Designing a minibinder against a Paraflavitalea DUF4595 protein

The target is a DUF4595 domain-containing protein from Paraflavitalea.

Target sequence: MQKMYRYCLMLCIGFATIAFAGCNKLEDYIENNPLSTYDRCRVSSMTYSFLSNVIGVTINYNAYGDPVSIVQTQSGTGHPDGIFRYDNKRRLKDYIGVYAGGGSFEFWHKYYYDNKGRIVRDTTYTLGNIVNDAPADYYGQSVTTYEYDKYGRVSYTKHVWLDTPEFPYETIYTYDAKGNLAKPGLVYDNKISINRTHRIWMFITRNYSLNNAWATAWNDDKLPTAMTLNSEGGNFAGFYYGNLDNIAYQCKGDSPF

Starting binder sequence: DEELELLIEEVIERFKAFIERNGGMPIDDEILYKLAKRYVKATIDGDDAEIREVLKELLEEMK

Modelled complex:
């Protein structure tokens, strides 16, 4: 299972080149687009249904345009608010799912970098308390390691619970010739992936696709305004099931593509 | 009732998505149903401690 992504990536690049017949801009596009962001618009709000209740969601950003929080009109165990924290180099240091009141968390990812500035490992604490700005009294602890393809996209993860290290969970991520995540049965639109509105969305979803597979409505900027996520891998910003509706954006004021 | 079963199905699908996102082992459908039913009942009752116990058991099952 772990070996196949490298062959698929090479074939996808080859097929894309052949399909466009001698177009040197296709190779430049692939080389320049796998990590590129559509940063003219950022996701600002949406709604979803949780057990028959409509929940409002707001995503807040700092002055640099990096996400800092995801705040819900109702949050709790199983659907926490999100907090993103950065080191003094503006790199994502922590991603925390917090419960109302701010004293406990569902998950706390702490990220560690290599000398290339890539996240190579995280330590995740699960179902714990926040004491002195640190995780405490947590029920679980795990480690995820990350590998990247030649374009800098996450291509492999290995997840290990520290109390059951003999049962690692490994995932391989490969992309087709268009740069979309290769999974059986997915049908992609020809619009801008919601995850490409920020590098953090692409990383935390492990999905660097150019287009959407789960979008059901779009605006004039070619961005999704509704999505139907399911257990087969659709997710955005920590949401991984149900209908995301009324997805709204804040844009820099110019026309879209 | 029928409304309860729809909520349980929603939670089952949310648990499956959670397992996939967090790198867990697939869990037997009967166990997922029992956990999802407890989750739904605890949510309706506002029993946050029980919800937390359900999530702890889910984590144990997926390890």
């Amino acid at each position: 299972m772990q070996k196949m992504y490298r062959y698929c990536l090479m074939l996808c690049i080859g097929f894309a080149t052949i399909a466009f017949a001698g177009c040197n801009k296709l190779e430049d596009y692939i080389e320049n687009n796998p990590l590129s962001t559509y940063d003219r618009c950022r996701v600002s709000s949406m709604t979803y249904s949780f057990l028959s209740n409509v929940i409002g969601v707001t995503i807040n950003y700092n002055a640099y345009g990096d996400p800092v929080s995801i705040v819900q009109t109702q949050s709790g165990t199983g659907h926490p608010d999100g907090i993103f924290r950065y080191d003094n180099k503006r790199r994502l240091k922590d991603y925390i799912g917090v419960y109302a009141g701010g004293g406990s968390f569902e998950f706390w990812h702490k990220y560690y970098y290599d000398n290339k500035g890539r996240i190579v490992r995280d330590t995740t604490y699960t179902l714990g308390n926040i004491v002195n700005d640190a995780p405490a009294d947590y029920y679980g602890q795990s480690v995820t390691t990350y590998e990247y393809d030649k374009y800098g996209r996450v291509s492999y993860t290995k997840h290990v619970w520290l109390d059951t290290p003999e049962f690692p969970y490994e995932t391989i991520y490969t992309y087709d010739a268009k740069g979309n995540l290769a999974k059986p049965g997915l049908v992609y639109d020809n619009k801008i992936s919601i995850n490409r509105t920020h590098r953090i969305w692409m990383f935390i979803t492990r999905n660097y696709s150019l287009n959407n597979a789960w979008a059901t409505a779009w605006n004039d900027d070619k961005l999704p305004t509704a999505m139907t996520l399911n257990s087969e891998g659709g997710n955005f910003a920590g949401f991984y099931y149900g209908n995301l509706d009324n997805i709204a954006y804040q844009c820099k004021g110019d026309s879209p593509f | 009732d029928e409304e309860l079963e729809l909520l349980i199905e929603e939670v089952i699908e949310r648990f499956k998505a959670f397992i996939e996102r967090n790198g867990g082992m697939p869990i037997d459908d009967e166990i997922l149903y029992k956990l999802a039913k407890r989750y739904v009942k605890a949510t309706i009752d506002g029993d946050d401690a029980e919800i937390r116990e359900v999530l702890k058991e889910l984590l144990e099952e997926m390890k």

All structures and binding outcomes here are computed predictions, not measurements.

1. What does E10D do in the binder's first helix? It is predicted to weaken binding. E10 hydrogen-bonds to the backbone of target L51 and rests against L51 and Y241, while D10 makes no lasting contact. Aspartate keeps the charge but is probably too short to reach. The starting sequence remains the working design.

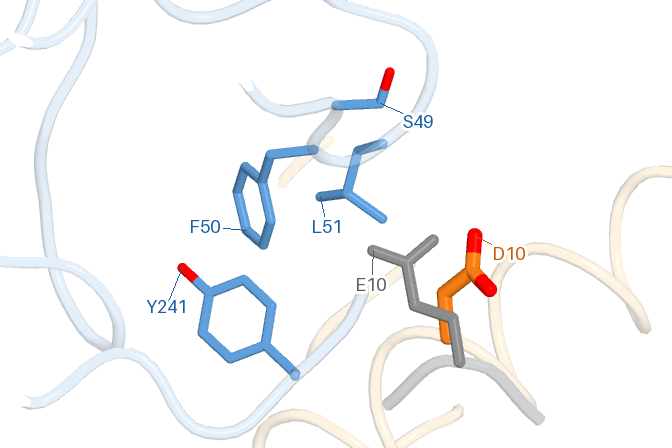
E10D beside target F50, L51 and Y241, with the old side chain gray, the new one orange and target residues blue. Throughout, dashed lines are the polar contacts of just the one model drawn; only those that persist from model to model count as bonds in the text.

2. Does I44L, in the second helix, make a difference? Predicted binding is about the same. Neither side chain engages the target, so reshaping this hydrophobic residue seems to offer the interface little. I44 stays.

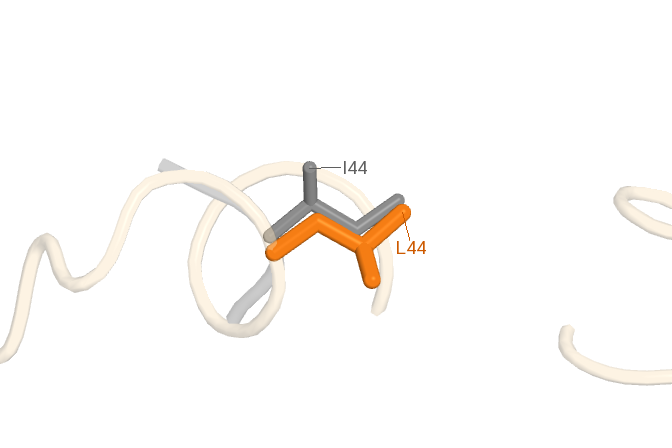
I44L, with no target residue near enough to draw.

3. How does A17L fare in the first helix? The variant is predicted to bind about as well as the working design. Alanine touches target Y240, and leucine adds N235 and F239. However, binder R21 loses its own contact with Y240, which may offset the gain. The change is not kept.

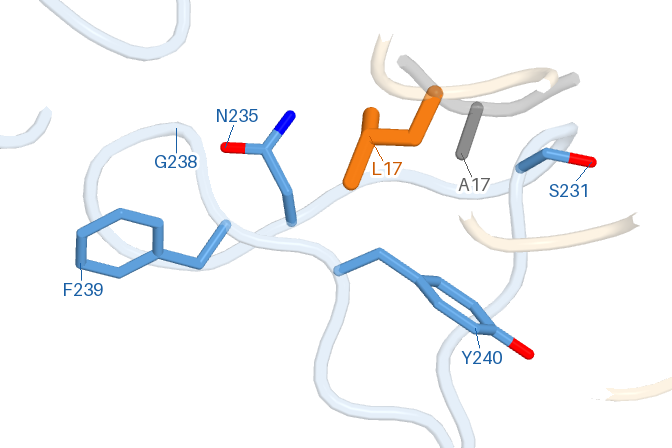
A17L near target N235, F239 and Y240.

4. What about A17R/Y39F, across the first two helices? This pair is predicted to bind worse and is dropped. Arginine, like alanine, contacts only target Y240. Phenylalanine lacks tyrosine's hydroxyl: it stays against target F50 but loses L51 and a hydrogen bond to the T77 backbone. Either change could be responsible.

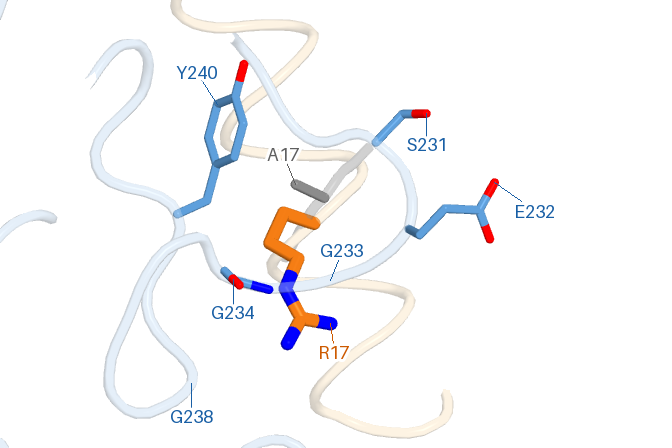
A17R near target S231, G238 and Y240.

5. What follows from E60W in the third helix? Predicted binding hardly moves, and E60 stays. Glutamate hydrogen-bonds to target Y139 but sits near the like-charged D163. Tryptophan removes that charge and only grazes Y139, so relief from repulsion may balance the lost bond.

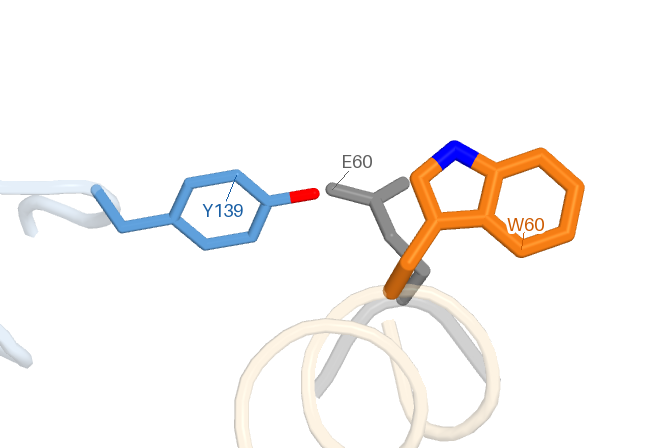
E60W beside target Y139.

6. How does E13N/M62Y, in the first and third helices, compare? It is predicted to weaken binding and is set aside. E13 hydrogen-bonds to target S231 and lies against Y241, whereas the shorter asparagine merely brushes Y240. Binder position 62 skims target W161 either way. Lost reach at position 13 is a plausible cause, though the variant does not isolate it.

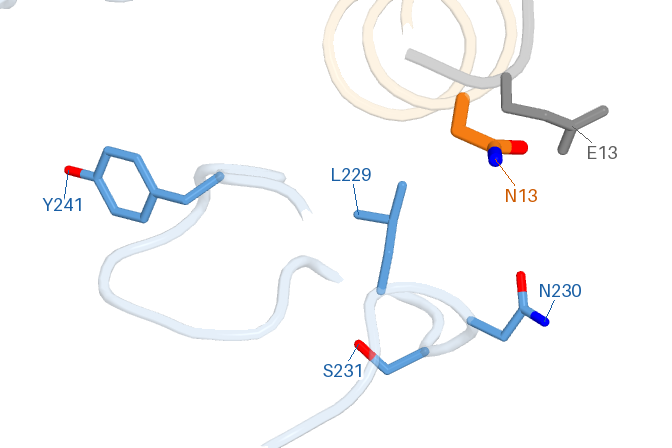
E13N near target N230, S231 and Y241.

7. What happens with K56A in the third helix? The variant is predicted to bind worse, so K56 stays. Both lysine and alanine touch target Y139, leaving no clear local explanation. Farther away, binder E10 and V11 lose packing against target L51, and binder R21 parts from target Y240.

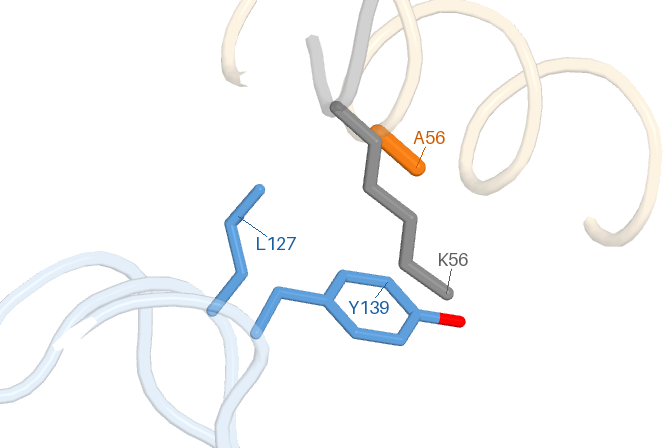
K56A beside target L127 and Y139.

8. What comes of A17W/L59E, in the first and third helices? Binding is predicted to stay much the same, and neither change is kept. Tryptophan spreads beyond target Y240 to S231, N235, G238 and F239. Binder L59 nestles among target T126, L127, Y139 and W161; glutamate loses L127 but hydrogen-bonds to T126. A gain at one site could mask a cost at the other.

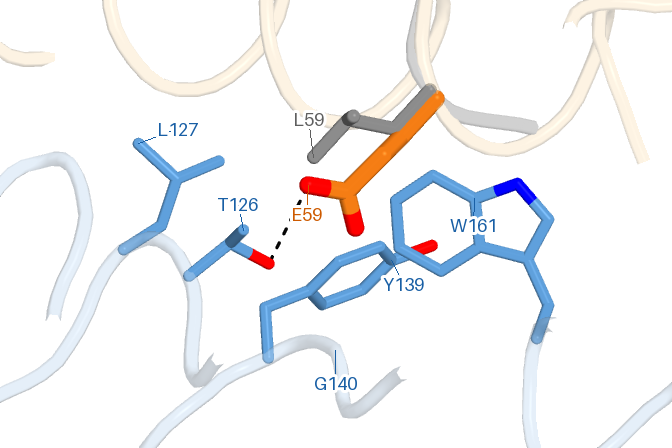
L59E among target T126, L127, Y139 and W161.

9. What does E20D do in the first helix? It is predicted to strengthen binding. Glutamate makes only glancing contacts, while aspartate forms a salt bridge with target R206, suggesting that the shorter chain places its charge more suitably. Contacts also shift along the helix: binder E10 and V11 meet target F50, and binder R14 trades a hydrogen bond to the target S49 backbone for one to Y48. E20D joins the working design.

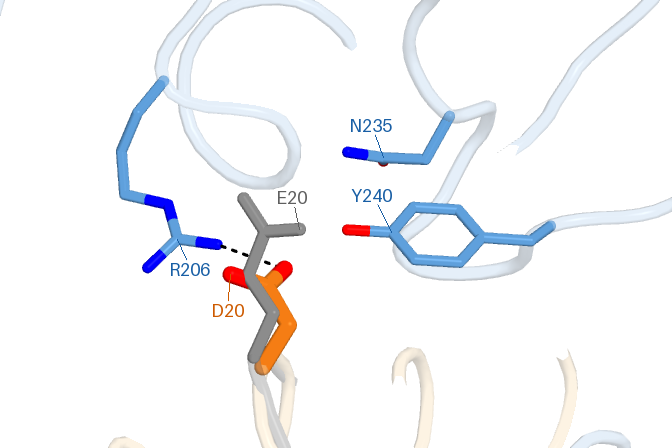
E20D near target R206, N235 and Y240, with the old binder overlaid on the new pose.

10. How does E13F/G23N, in the first helix and following loop, turn out? Predicted binding is essentially level, so the pair is not adopted. Asparagine keeps glycine's backbone bond to target H159 and adds hydrogen bonds to D122, T144 and R206. Phenylalanine gives up glutamate's bonds to target S231 and leans on Y241. These effects may cancel.

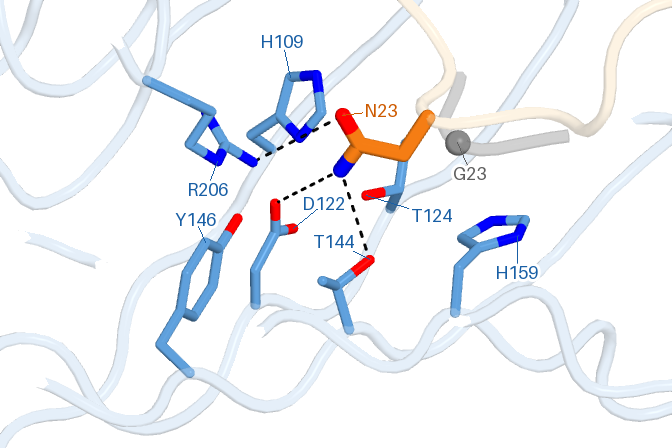
G23N among target D122, T144, H159 and R206.

11. What is the effect of E10N/D20K, both in the first helix? The variant is predicted to bind far worse and is discarded. N10 loses the hydrogen bond to the target L51 backbone and scarcely reaches F50. K20 meets target S231 and Y240, but the R206 salt bridge is gone, as expected when an acid becomes a base. Both losses may contribute.

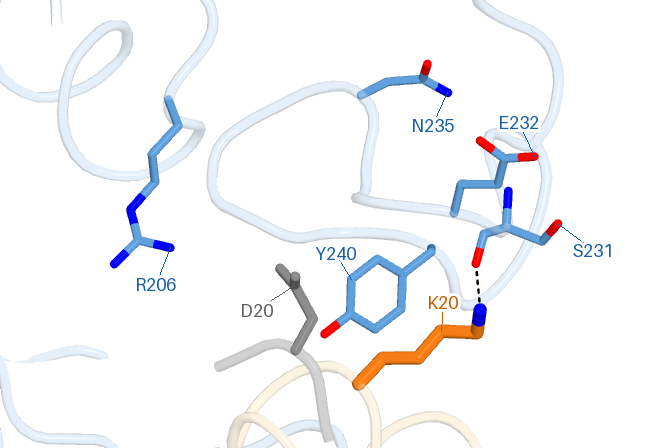
D20K near target R206, S231 and Y240.

12. What about A17M/N22H, in the first helix and the loop after it? Together they are predicted to weaken binding greatly, and neither is kept. Methionine touches target Y240, just as alanine does. Histidine preserves the backbone bond to target H159 but loses asparagine's hydrogen bond and packing with T126. Its ring may suit that spot less well than a compact amide, although methionine could share the blame.

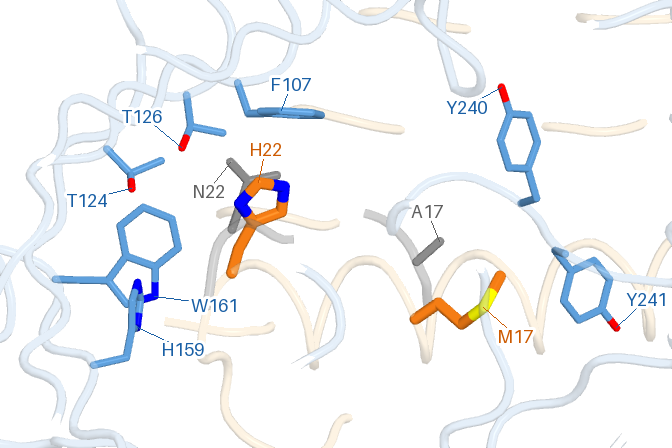
N22H and A17M with target T126, H159, W161 and Y240.

13. Where does F18S/M62V, in the first and third helices, lead? Much weaker binding is predicted, so the working design stands. F18 lies against target E106, T126 and L127, while binder M62 rests on target W161 and bonds to it through its own backbone. Neither replacement holds a contact, probably because both are too small to span the gap.

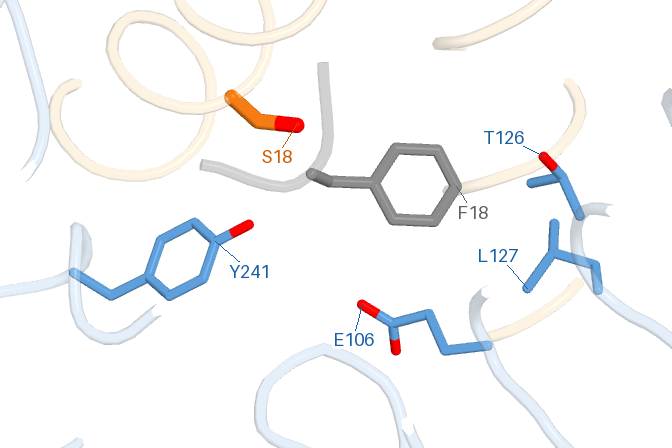
F18S facing target E106, T126 and L127.

14. How does A17M fare alongside the loop change M25K? This variant is predicted to bind far worse and is dropped. M17 keeps target Y240 and adds S231, while K25 loses methionine's contact with target Y169. A charged tip may suit that aromatic surface poorly. Still, both variants containing A17M fall sharply, so that change cannot be assumed harmless.

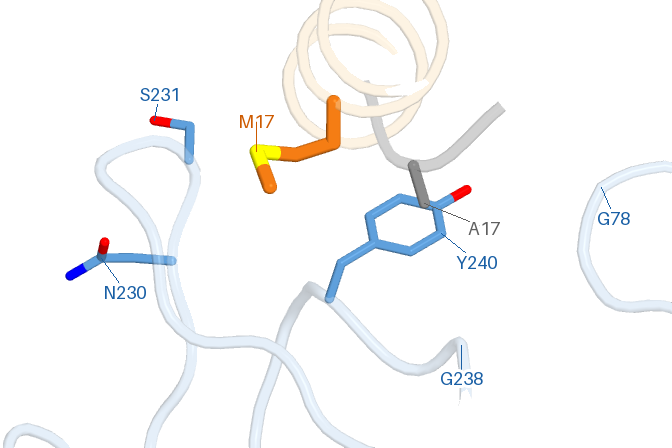
A17M near target S231, G238 and Y240.

15. What does F18A/T43I do across the first two helices? It is predicted to weaken binding sharply and is not kept. Isoleucine preserves threonine's contact with target L51, but alanine loses the phenyl ring's contacts with target E106, T126 and L127. Together with variant 13, this suggests that F18 is an anchor, though it is never changed alone.

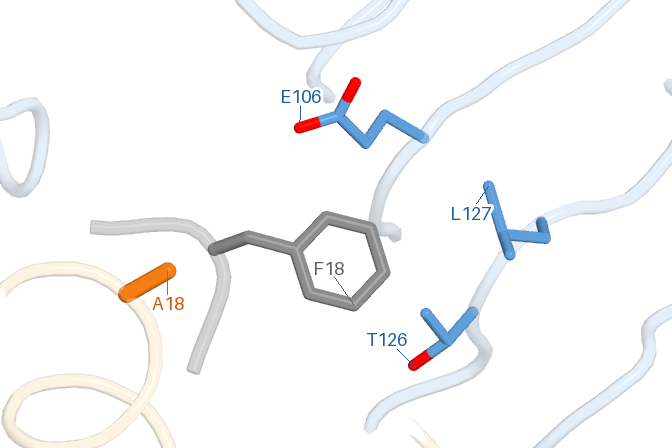
F18A facing target E106, T126 and L127.

16. What happens with V11A/E13Q in the first helix? The pair is predicted to bind better. Glutamine retains glutamate's hydrogen bonding to target S231 and adds contact with N230, so a negative charge seems unnecessary here. Valine touches target F50 and L51, whereas alanine only brushes F50. That may leave room for binder Y39, which now meets F50, while binder R14 gains a bond to the target G78 backbone. The credit cannot be divided, and both changes enter the working design.

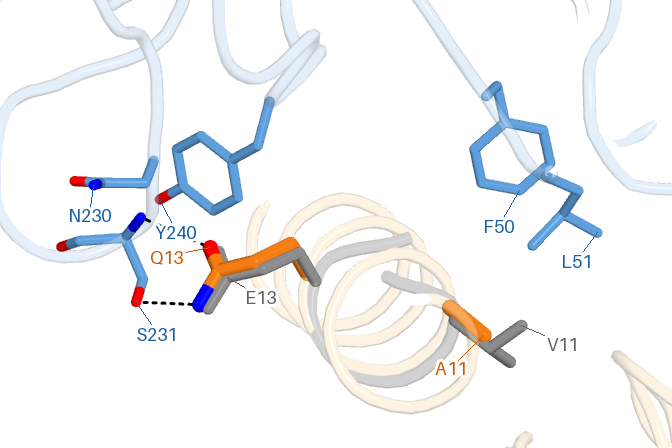
E13Q and V11A with target F50, L51, N230 and S231.

17. How does N22L, in the loop after the first helix, compare? Weaker binding is predicted, and N22 stays. Asparagine hydrogen-bonds to target T126 and, through its backbone, to H159, while touching W161. Leucine keeps W161 and adds T124 but makes neither bond. Since the two residues are similar in size, polarity appears to matter here.

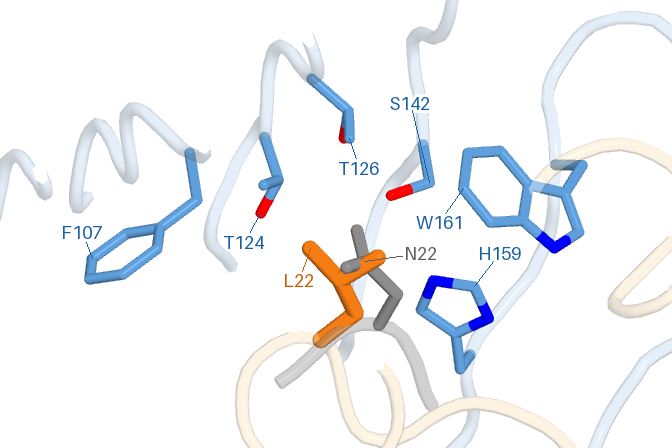
N22L among target T124, T126, H159 and W161.

18. What does D20E do in the first helix? It is predicted to weaken binding greatly, so D20 stays. In the working design, aspartate now only grazes target R206 and Y240, and glutamate holds no contact. A lost salt bridge therefore cannot explain the drop. Binder R14 and Y39 lose target G78, and binder D48 loses its bond to target T77, suggesting that side-chain length here affects how the whole binder sits.

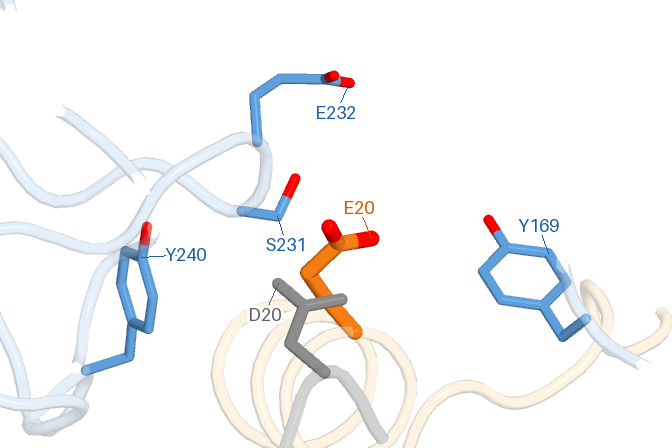
D20E near target Y169, S231, E232 and Y240.

The best design overall is variant 16, which carries V11A/E13Q/E20D. It is predicted to bind far better than the starting binder, with a confidently modelled interface.

Final binder sequence: DEELELLIEEAIQRFKAFIDRNGGMPIDDEILYKLAKRYVKATIDGDDAEIREVLKELLEEMK

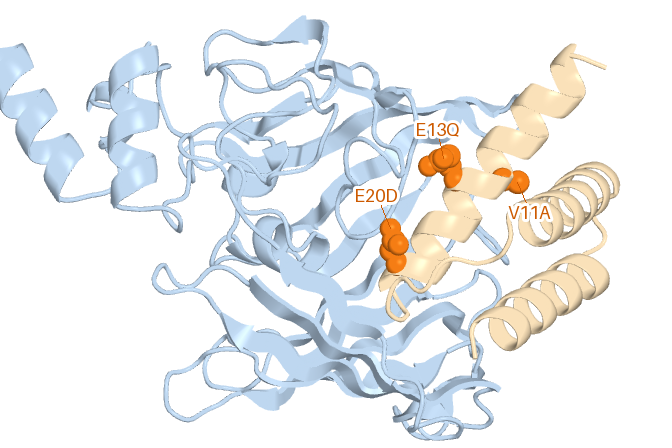
The final complex, with the target pale blue, the binder pale orange and side chains that differ from the start as orange spheres.

What does this target want from a binder? The predictions favor aspartate at binder position 20, near target R206, and asparagine at 22, hydrogen-bonding to target T126 and H159. They favor longer polar side chains earlier in the first helix: glutamate at 10 for the target L51 backbone, and glutamine at 13 for target N230 and S231, paired with alanine at 11. Lysine is preferred to alanine at 56, beside target Y139.

Evidence from paired changes also supports large hydrophobic residues: binder F18 against target T126 and L127, binder M25 against target Y169, and binder M62 against target W161. Binder R14, R21 and K63 supply further modelled hydrogen bonds and salt bridges, though no variant tests them.

The predictions argue against lengthening the acid at binder position 20, shortening the one at 10, or placing leucine at 22. Less certainly, they argue against shrinking F18 or placing methionine at 17. Extra contacts, such as those from leucine or tryptophan at 17, do not by themselves ensure better predicted binding.